A phenylalanine, set in a strand among other hydrophobic side chains, marks the site studied here on a bactofilin family protein from Marinilabiliaceae. The binder is a helical minibinder of 94 residues. Every structure and binding effect described is a computational prediction, not a measurement.

Target sequence: MKNAEIESRLPNMIGPGTKIVGNIETNGDIRIDGNIEGNINSKGKVVVGNNGFVKGEIICSNAEISGTVSGKMAITELLSLKASSKVNGDIKSGKLSIEPGALFSGTCAMGNQAPSGAQVAAGASAEAAKKN

Starting binder: SSLKELLAKLRGELKGYSEEEKETMIKLGEANYNGQKQKFKGMSKEEAREYAKKQIEKYIEKLKSPEEYKGPSEAFIKFQKEVIKELLKEKLSQ

Here is the predicted structure of the unmutated complex.
């Protein structure tokens, strides 16, 4: 019963000293200040704090990275790389915001399929003519 | 070459994109250069050779797959290859 409804109303927060090996799925926002190995699928915003560490995939609408991410990020709207961020792996996002000091090593698979404007209509589903 | 020269070349590959899009890609390029430079600092010359070889092979493999690298991604992959080559050259000359 009982406390499921209360838990769904609370913000999701993974504190320092917590390690999760596995997948996280949530309808809400999540802040990670601990260590995650696996996939994070959120319908909202994912925040990786200064001391947060994620190894695996992050799929969400918006992300703010202040800590370390190793793996893939598929962000449908805005990915914000703060000055303390360290990212190694593939990035795909609608828009990027990058503070001076951010470190990036790895490959870039940008979601910019065409010059300005087309991305809004083209989204992840808008492969033109064929499969592509 | 310097970071300035590499970024100028990247910007030249982005003709037809808005100034906002170009600025975003340039900032990502700076982040990439700085991230790779920090990584190379922690390597021996032999480790740097092996790392650079694996990175370049990965980039070449991505360029063989024609679908997801067109446009900004292709230009950025070319930039990343040049960053690796430049940082390796710098490491080996120390």
């Amino acid at each position: 019963m009982k406390n499921a409804e209360i838990e769904s109303r609370l913000p999701n927060m993974i504190g320092p000293g917590t390690k999760i090996v596995g997948n996280i799925e949530t309808n809400g926002d999540i802040r990670i200040d601990g260590n995650i190995e696996g996939n994070i699928n959120s319908k909202g915003k994912v925040v990786v704090g200064n001391n947060g560490f994620v190894k695996g995939e992050i799929i969400c609408s918006n992300a703010e990275i202040s800590g370390t991410v190793s793996g893939k990020m598929a962000i449908t709207e805005l990915l914000s790389l703060k000055a303390s961020s360290k990212v190694n792996g593939d990035i795909k996002s609608g828009k990027l915001s990058i503070e001076p000091g951010a470190l990036f090593s790895g490959t870039c698979a940008m979601g910019n399929q065409a010059p300005s404007g087309a991305q809004v209509a083209a989204g992840a589903s808008a492969e033109a003519a064929k499969k592509n | 070459s310097s970071l300035k020269e590499l970024l100028a070349k990247l910007r030249g590959e982005l003709k037809g994109y808005s100034e906002e899009e170009k600025e975003t890609m340039i900032k990502l390029g700076e982040a990439n250069y700085n991230g790779q430079k920090q990584k190379f600092k922690g390597m021996s010359k032999e480790e740097a050779r092996e790392y650079a070889k694996k990175q370049i092979e990965k980039y070449i493999e991505k360029l063989k797959s024609p679908e997801e690298y067109k446009g900004p991604s292709e230009a950025f992959i070319k930039f990343q290859k040049e960053v690796i080559k430049e940082l390796l050259k710098e490491k080996l000359s120390q």

That phenylalanine is the target's Phe104, and the binder's Leu28 and Phe76 initially rest against it. Each trial mutates the best binder so far, called the parent sequence.

## Trial 1

Do serine in place of Glu20, glycine in place of Ala31 and arginine in place of Lys70 compromise predicted binding? Yes, severely, and no reliable pose emerges. Glu20 and Lys70 only graze the target, whereas Ala31, in helix 2, makes a backbone hydrogen bond with the target's Phe104. Glycine may loosen that helix, though its effect is not isolated.

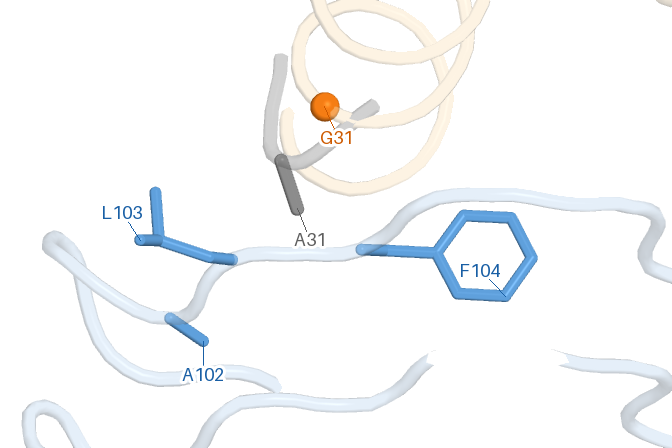
Glycine in place of Ala31 near Ala102, Leu103 and Phe104, with the old side chain gray, the new orange and target residues blue. The close-ups each come from a single predicted structure, whose polar contacts are dashed; the description keeps to bonds found in a majority of the models.

## Trial 2

Do asparagine in place of both Gly16 and Lys27, and threonine in place of Lys62, make a weaker binder? No, predicted binding is about unchanged, and the parent stays. Asn27 keeps lysine's contact with the target's Ile98, and loop position 16 still has no steady partner. Thr62 only brushes the target's Thr107, but the binder's Gln36 and Lys58 gain contacts that may compensate.

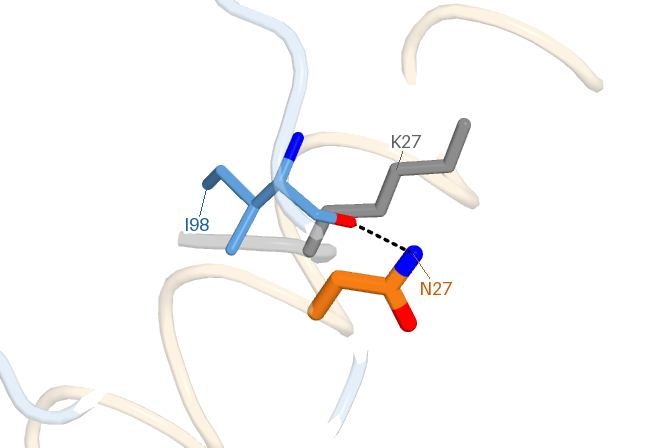
Asparagine in place of Lys27 beside the target's Ile98.

## Trial 3

How would valine in place of Ala31, aspartate in place of Asn32 and glutamate in place of Gln80 change the interaction? They are predicted to weaken it greatly, leaving the pose uncertain. All three original residues hydrogen-bond to the target's backbone, at Phe104 or Gly106. Unlike amides, carboxylates cannot donate hydrogen bonds, which may contribute.

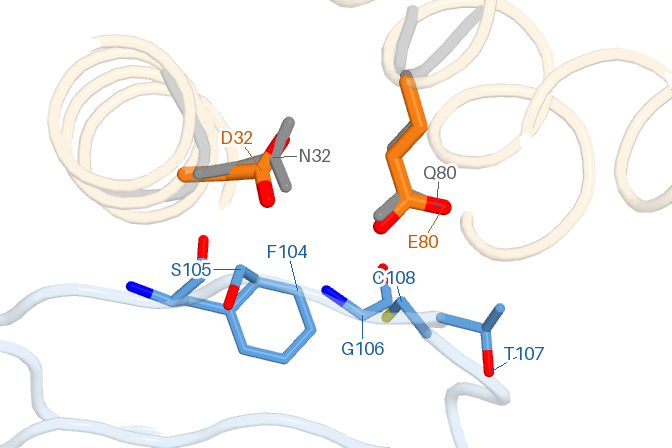
Glutamate in place of Gln80 and aspartate in place of Asn32, along target residues Phe104 to Cys108.

## Trial 4

Does tyrosine in place of Lys62 compromise predicted binding? Yes, badly, with no dependable pose. Lys62 reaches from helix 3 to the target's Thr107. Since threonine is tolerated in trial 2, the ring's bulk is a likelier problem than the lost charge.

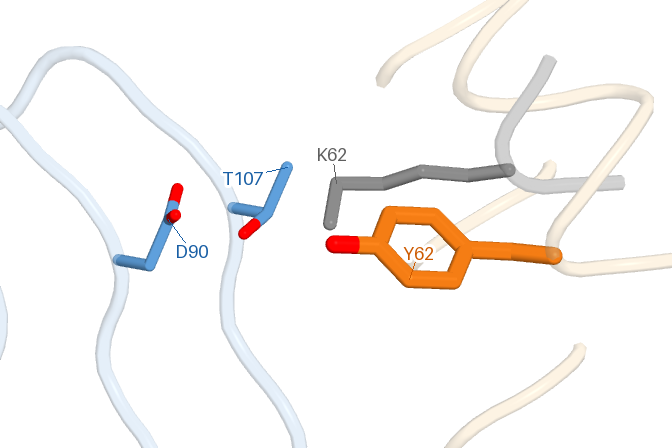
Tyrosine in place of Lys62 near the target's Asp90 and Thr107.

## Trial 5

Do glutamate in place of both Tyr17 and Thr24, and arginine in place of Lys58, make a weaker binder? No, a stronger one by prediction, and it becomes the parent sequence. Thr24 touches the target's Leu96; the longer Glu24 also reaches Ser97 and hydrogen-bonds to the backbone of Ile98. Where Lys58 grazes the target's Thr107, Arg58 forms a salt bridge with Asp90. Position 17 has no steady contact either way. Both new polar links may help.

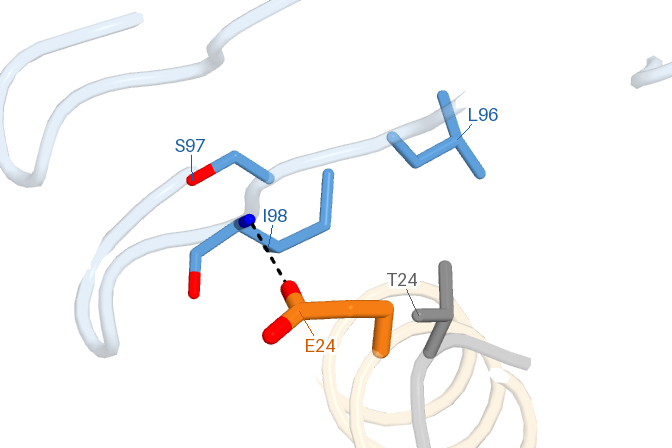
Glutamate in place of Thr24 beside the target's Leu96, Ser97 and Ile98.

## Trial 6

How would methionine in place of Lys27, alanine in place of Gly35 and glycine in place of Gln36 change the interaction? They are expected to weaken it. The binder docks differently: position 27 moves from the target's Ile98 to Met110, and position 35 from around Phe104 to Ile98 and Glu99. Gly36 lacks glutamine's contact with the target's Ser105. Which mutation drives the move is unclear.

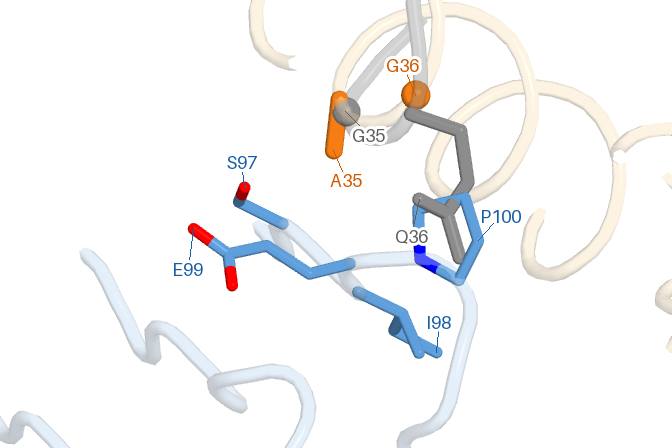
Alanine in place of Gly35 and glycine in place of Gln36, near target residues Ser97 to Pro100.

## Trial 7

Does phenylalanine in place of Ala31 compromise predicted binding? Yes, drastically, and no convincing pose remains. Ala31 lies against the target's Ala102, close enough for its backbone to bond with Phe104. A large ring probably cannot fit at so short a distance.

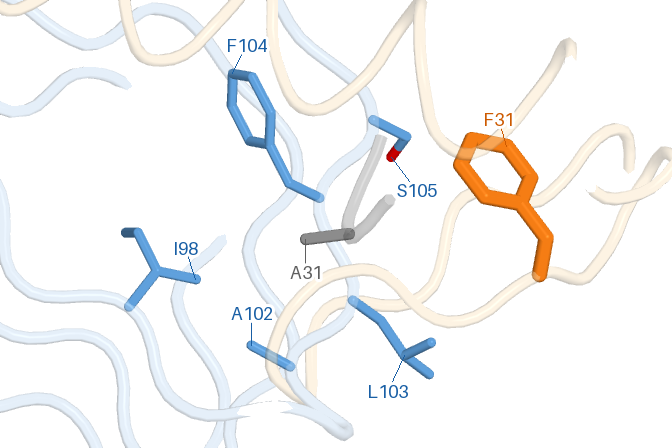
Phenylalanine in place of Ala31 near the target's Ile98 and Ala102 to Ser105.

## Trial 8

Do isoleucine in place of Lys27, methionine in place of Leu28 and aspartate in place of Gln80 make a weaker binder? Yes, far weaker in the model, with an unresolved pose. Leu28 sits among the target's Ile98, Phe104 and Cys108, and Lys27 also touches Ile98. Reshaping this cluster could be costly, as could losing the bond from Gln80, in helix 4, to the target's Gly106.

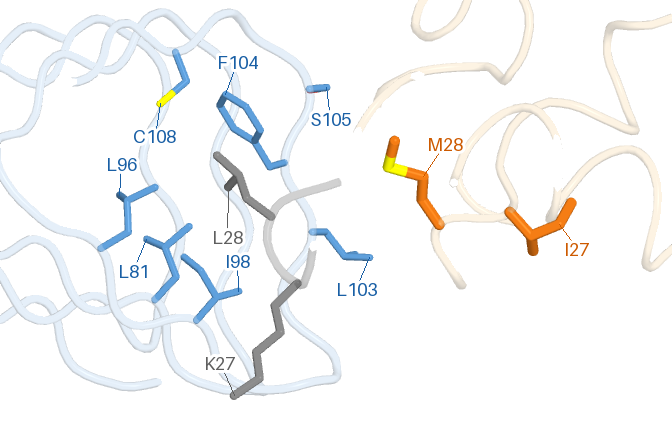
Methionine in place of Leu28 and isoleucine in place of Lys27, near the target's Leu96, Ile98, Phe104 and Cys108.

## Trial 9

How would histidine in place of Lys27 change the interaction? It is predicted to weaken it sharply, leaving no trustworthy pose. Both lysine and asparagine can lie against the target's Ile98, so positive charge seems unnecessary. A rigid ring may simply fit poorly.

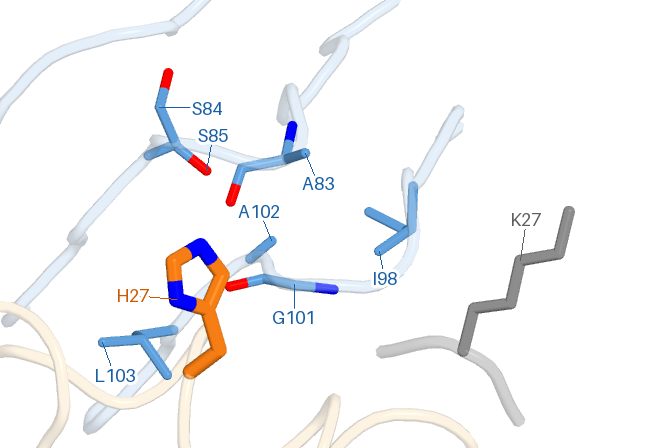
Histidine in place of Lys27 near the target's Ile98 and Gly101 to Leu103.

## Trial 10

Do leucine in place of Lys27, phenylalanine in place of Tyr69 and tryptophan in place of Phe76 compromise predicted binding? Yes, heavily, and the binder finds no clear pose. The original residues contact the target's Ile98, Ala109 and Cys108, respectively. Tryptophan could overfill the space by Cys108, but the three effects cannot be separated.

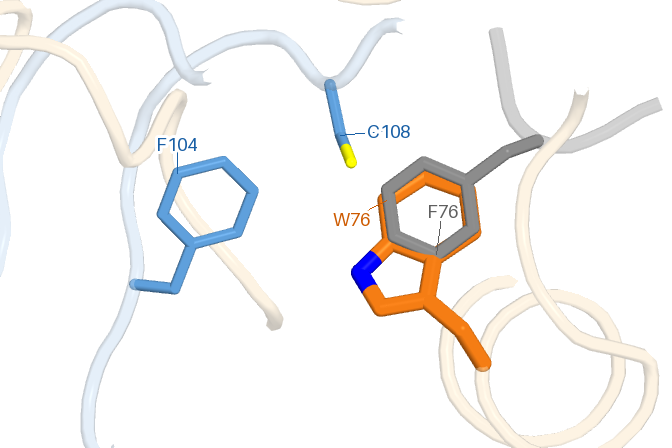
Tryptophan in place of Phe76 beside the target's Phe104 and Cys108.

## Trial 11

Do aspartate in place of Glu24, leucine in place of Gly35 and isoleucine in place of Lys62 make a weaker binder? Yes, modelled binding is weaker. The pose shifts, and the shorter Asp24 loses the backbone bond to the target's Ile98. Ile62 forfeits the salt bridge that Lys62 makes with the target's Asp90 in this parent. Leu35 gains packing against the target's Lys86 and Leu103 to Ser105, but the gains apparently fall short of the losses.

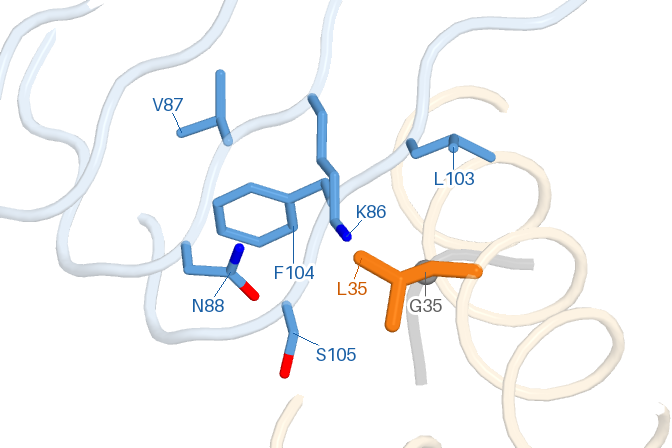
Leucine in place of Gly35 near the target's Lys86 and Leu103 to Ser105.

## Trial 12

How would isoleucine in place of Leu28, aspartate in place of Gly35 and tyrosine in place of Gln38 change the interaction? They are expected to weaken it greatly, with no settled pose. Isoleucine branches nearer the backbone, perhaps spoiling leucine's fit against the target's Ile98, Phe104 and Cys108. Gly35 and Gln38 both skim the target's hydrophobic Leu103, where added charge or bulk might also hurt.

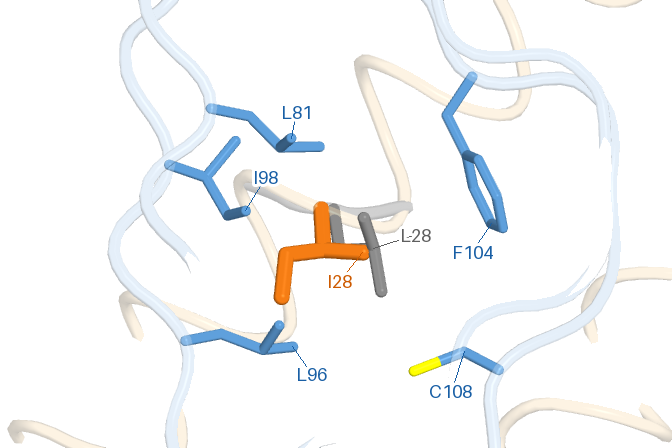
Isoleucine in place of Leu28 among the target's Leu81, Leu96, Ile98, Phe104 and Cys108.

## Trial 13

Does alanine in place of Gly35 compromise predicted binding? No, it is an improvement and becomes the parent sequence. The added methyl turns a glancing touch into packing against the target's Leu103 and Phe104, and alanine also favors helices. The binder's Lys39 and Tyr69 gain hydrogen bonds to the target's Ser105 and Thr107, while Asn32 and Gln36 lose some packing. The setback in trial 6 therefore probably involves the accompanying mutations.

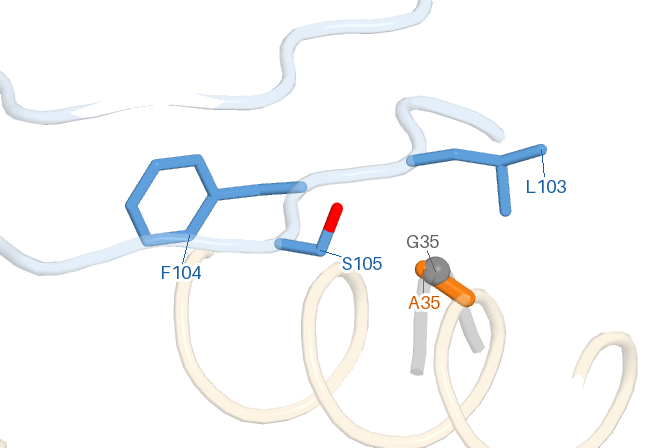
Alanine in place of Gly35 beside the target's Leu103, Phe104 and Ser105.

## Trial 14

Do tyrosine in place of Glu17, asparagine in place of Pro72 and lysine in place of Glu74 make a weaker binder? No, the prediction is a stronger one, which becomes the parent sequence. The pose shifts, and the restored Tyr17, idle in the starting design, now lies against the target's Met110 and hydrogen-bonds to its backbone and to Gln113. Asn72 grazes that glutamine, and Lys74 has no steady partner. The binder's Glu21 also reaches Met110, while Arg58 loses its salt bridge. Tyrosine plausibly helps, but may depend on the other mutations.

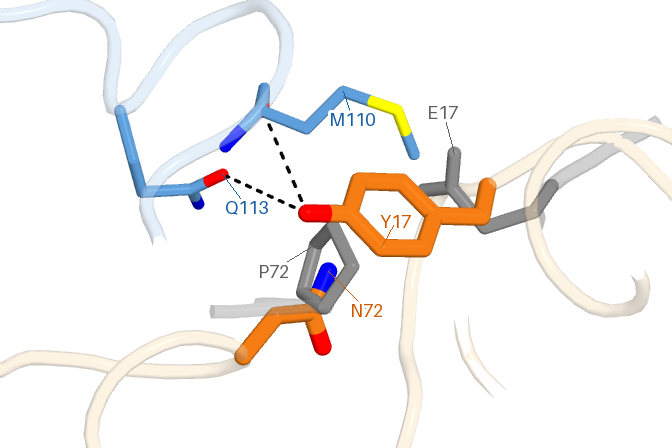
Tyrosine in place of Glu17 and asparagine in place of Pro72, near the target's Met110 and Gln113.

## Trial 15

How would asparagine in place of Glu24, glycine in place of Leu28 and leucine in place of Asn32 change the interaction? They are predicted to weaken it greatly. The binder adopts another pose, with position 24 leaving the target's Ile98 for Met110. Gly28 has no side chain to fill the hydrophobic cluster, and Leu32 trades the hydrogen bond to the target's Phe104 for packing against Ile98 and Cys108.

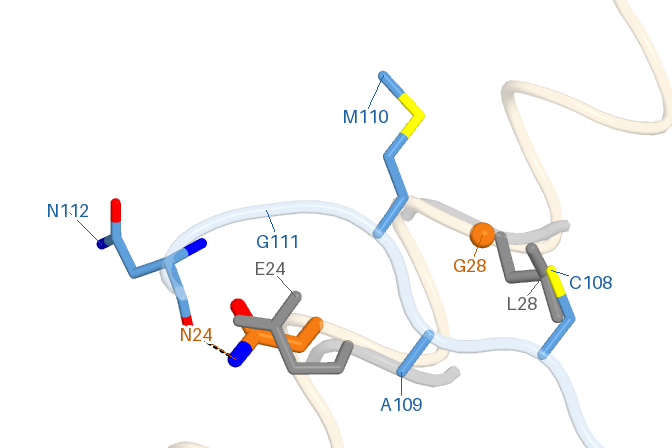
Asparagine in place of Glu24 and glycine in place of Leu28, near target residues Cys108 to Asn112.

## Trial 16

Do glycine in place of Lys27 and glutamate in place of both Ala31 and Asn32 compromise predicted binding? Yes, severely, and no credible pose appears. Glycine removes the side chain touching the target's Ile98. The glutamates put two charges where Ala31 and Asn32 bond to the backbone of the target's Phe104, probably too tight and water-poor a spot for them.

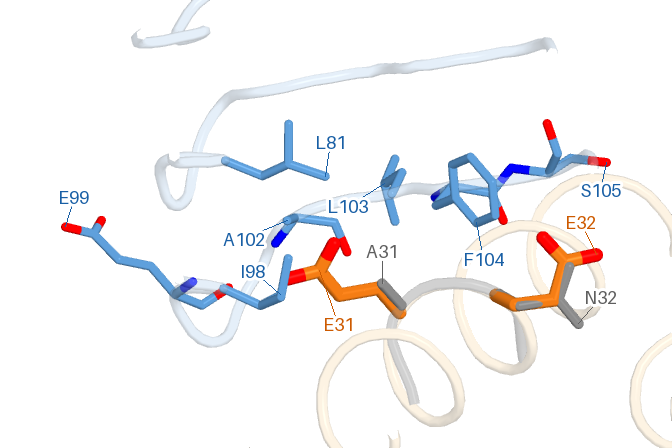
Glutamate in place of Ala31 and Asn32, near the target's Ile98 and Ala102 to Ser105.

## Trial 17

Do asparagine in place of Glu24, leucine in place of Asn32 and glutamate in place of Ala35 make a weaker binder? Yes, far weaker by prediction, with the pose undetermined. The mutations replace two residues bonded to the target's backbone, at Ile98 and Phe104, and put a charge beside its Leu103. Keeping Leu28, unlike in trial 15, does not rescue this combination.

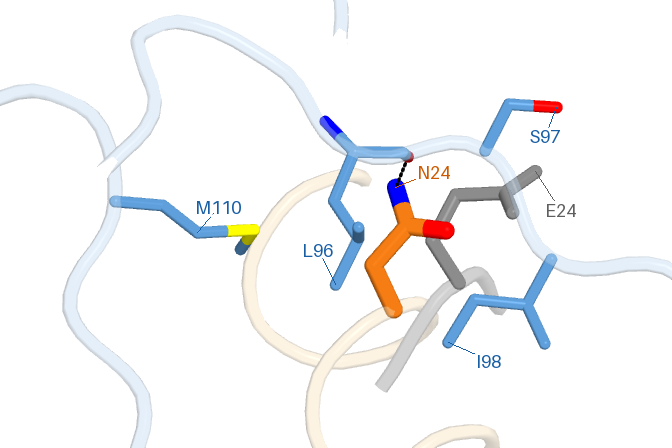
Asparagine in place of Glu24 near the target's Leu96, Ser97, Ile98 and Met110.

## What the target wants

The best design comes from trial 14 and is predicted to bind far better than the start, with a confidently modelled interface. Its net mutations are Glu24, Ala35, Arg58, Asn72 and Lys74.

Final binder: SSLKELLAKLRGELKGYSEEEKEEMIKLGEANYNAQKQKFKGMSKEEAREYAKKQIERYIEKLKSPEEYKGNSKAFIKFQKEVIKELLKEKLSQ

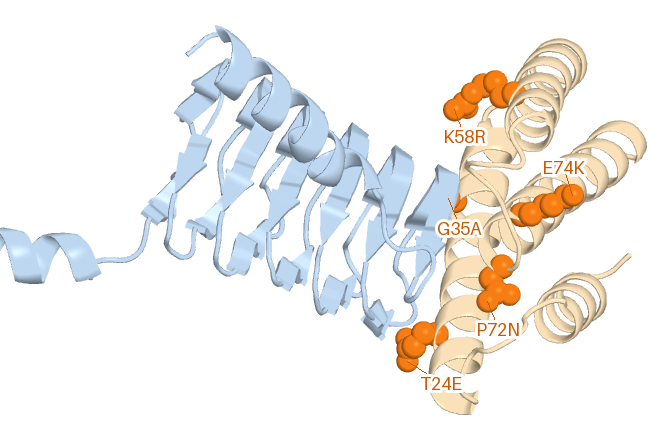
The final complex, with the target pale blue, the binder pale orange and side chains that differ from the start as orange spheres.

The predictions favor hydrophobic packing bordered by hydrogen bonds to the target's backbone. The binder's Met25, Leu28 and Phe76 together cover the target's Ile98, Phe104, Cys108 and Met110. Its Glu24, Asn32, Ser73 and Gln80 bond to the backbone at Ile98, Phe104, Cys108 and Gly106, respectively, and Tyr17 extends the interface to Met110 and Gln113. Most of these preferences are inferred from contacts and grouped mutations.

Single mutations give firmer guidance: the predictions favor alanine over glycine at binder position 35, a small side chain at 31, and no ring at 27 or 62. More tentatively, they argue against reshaping Leu28, shortening Glu24, or placing acidic side chains at 31, 32, 35 and 80.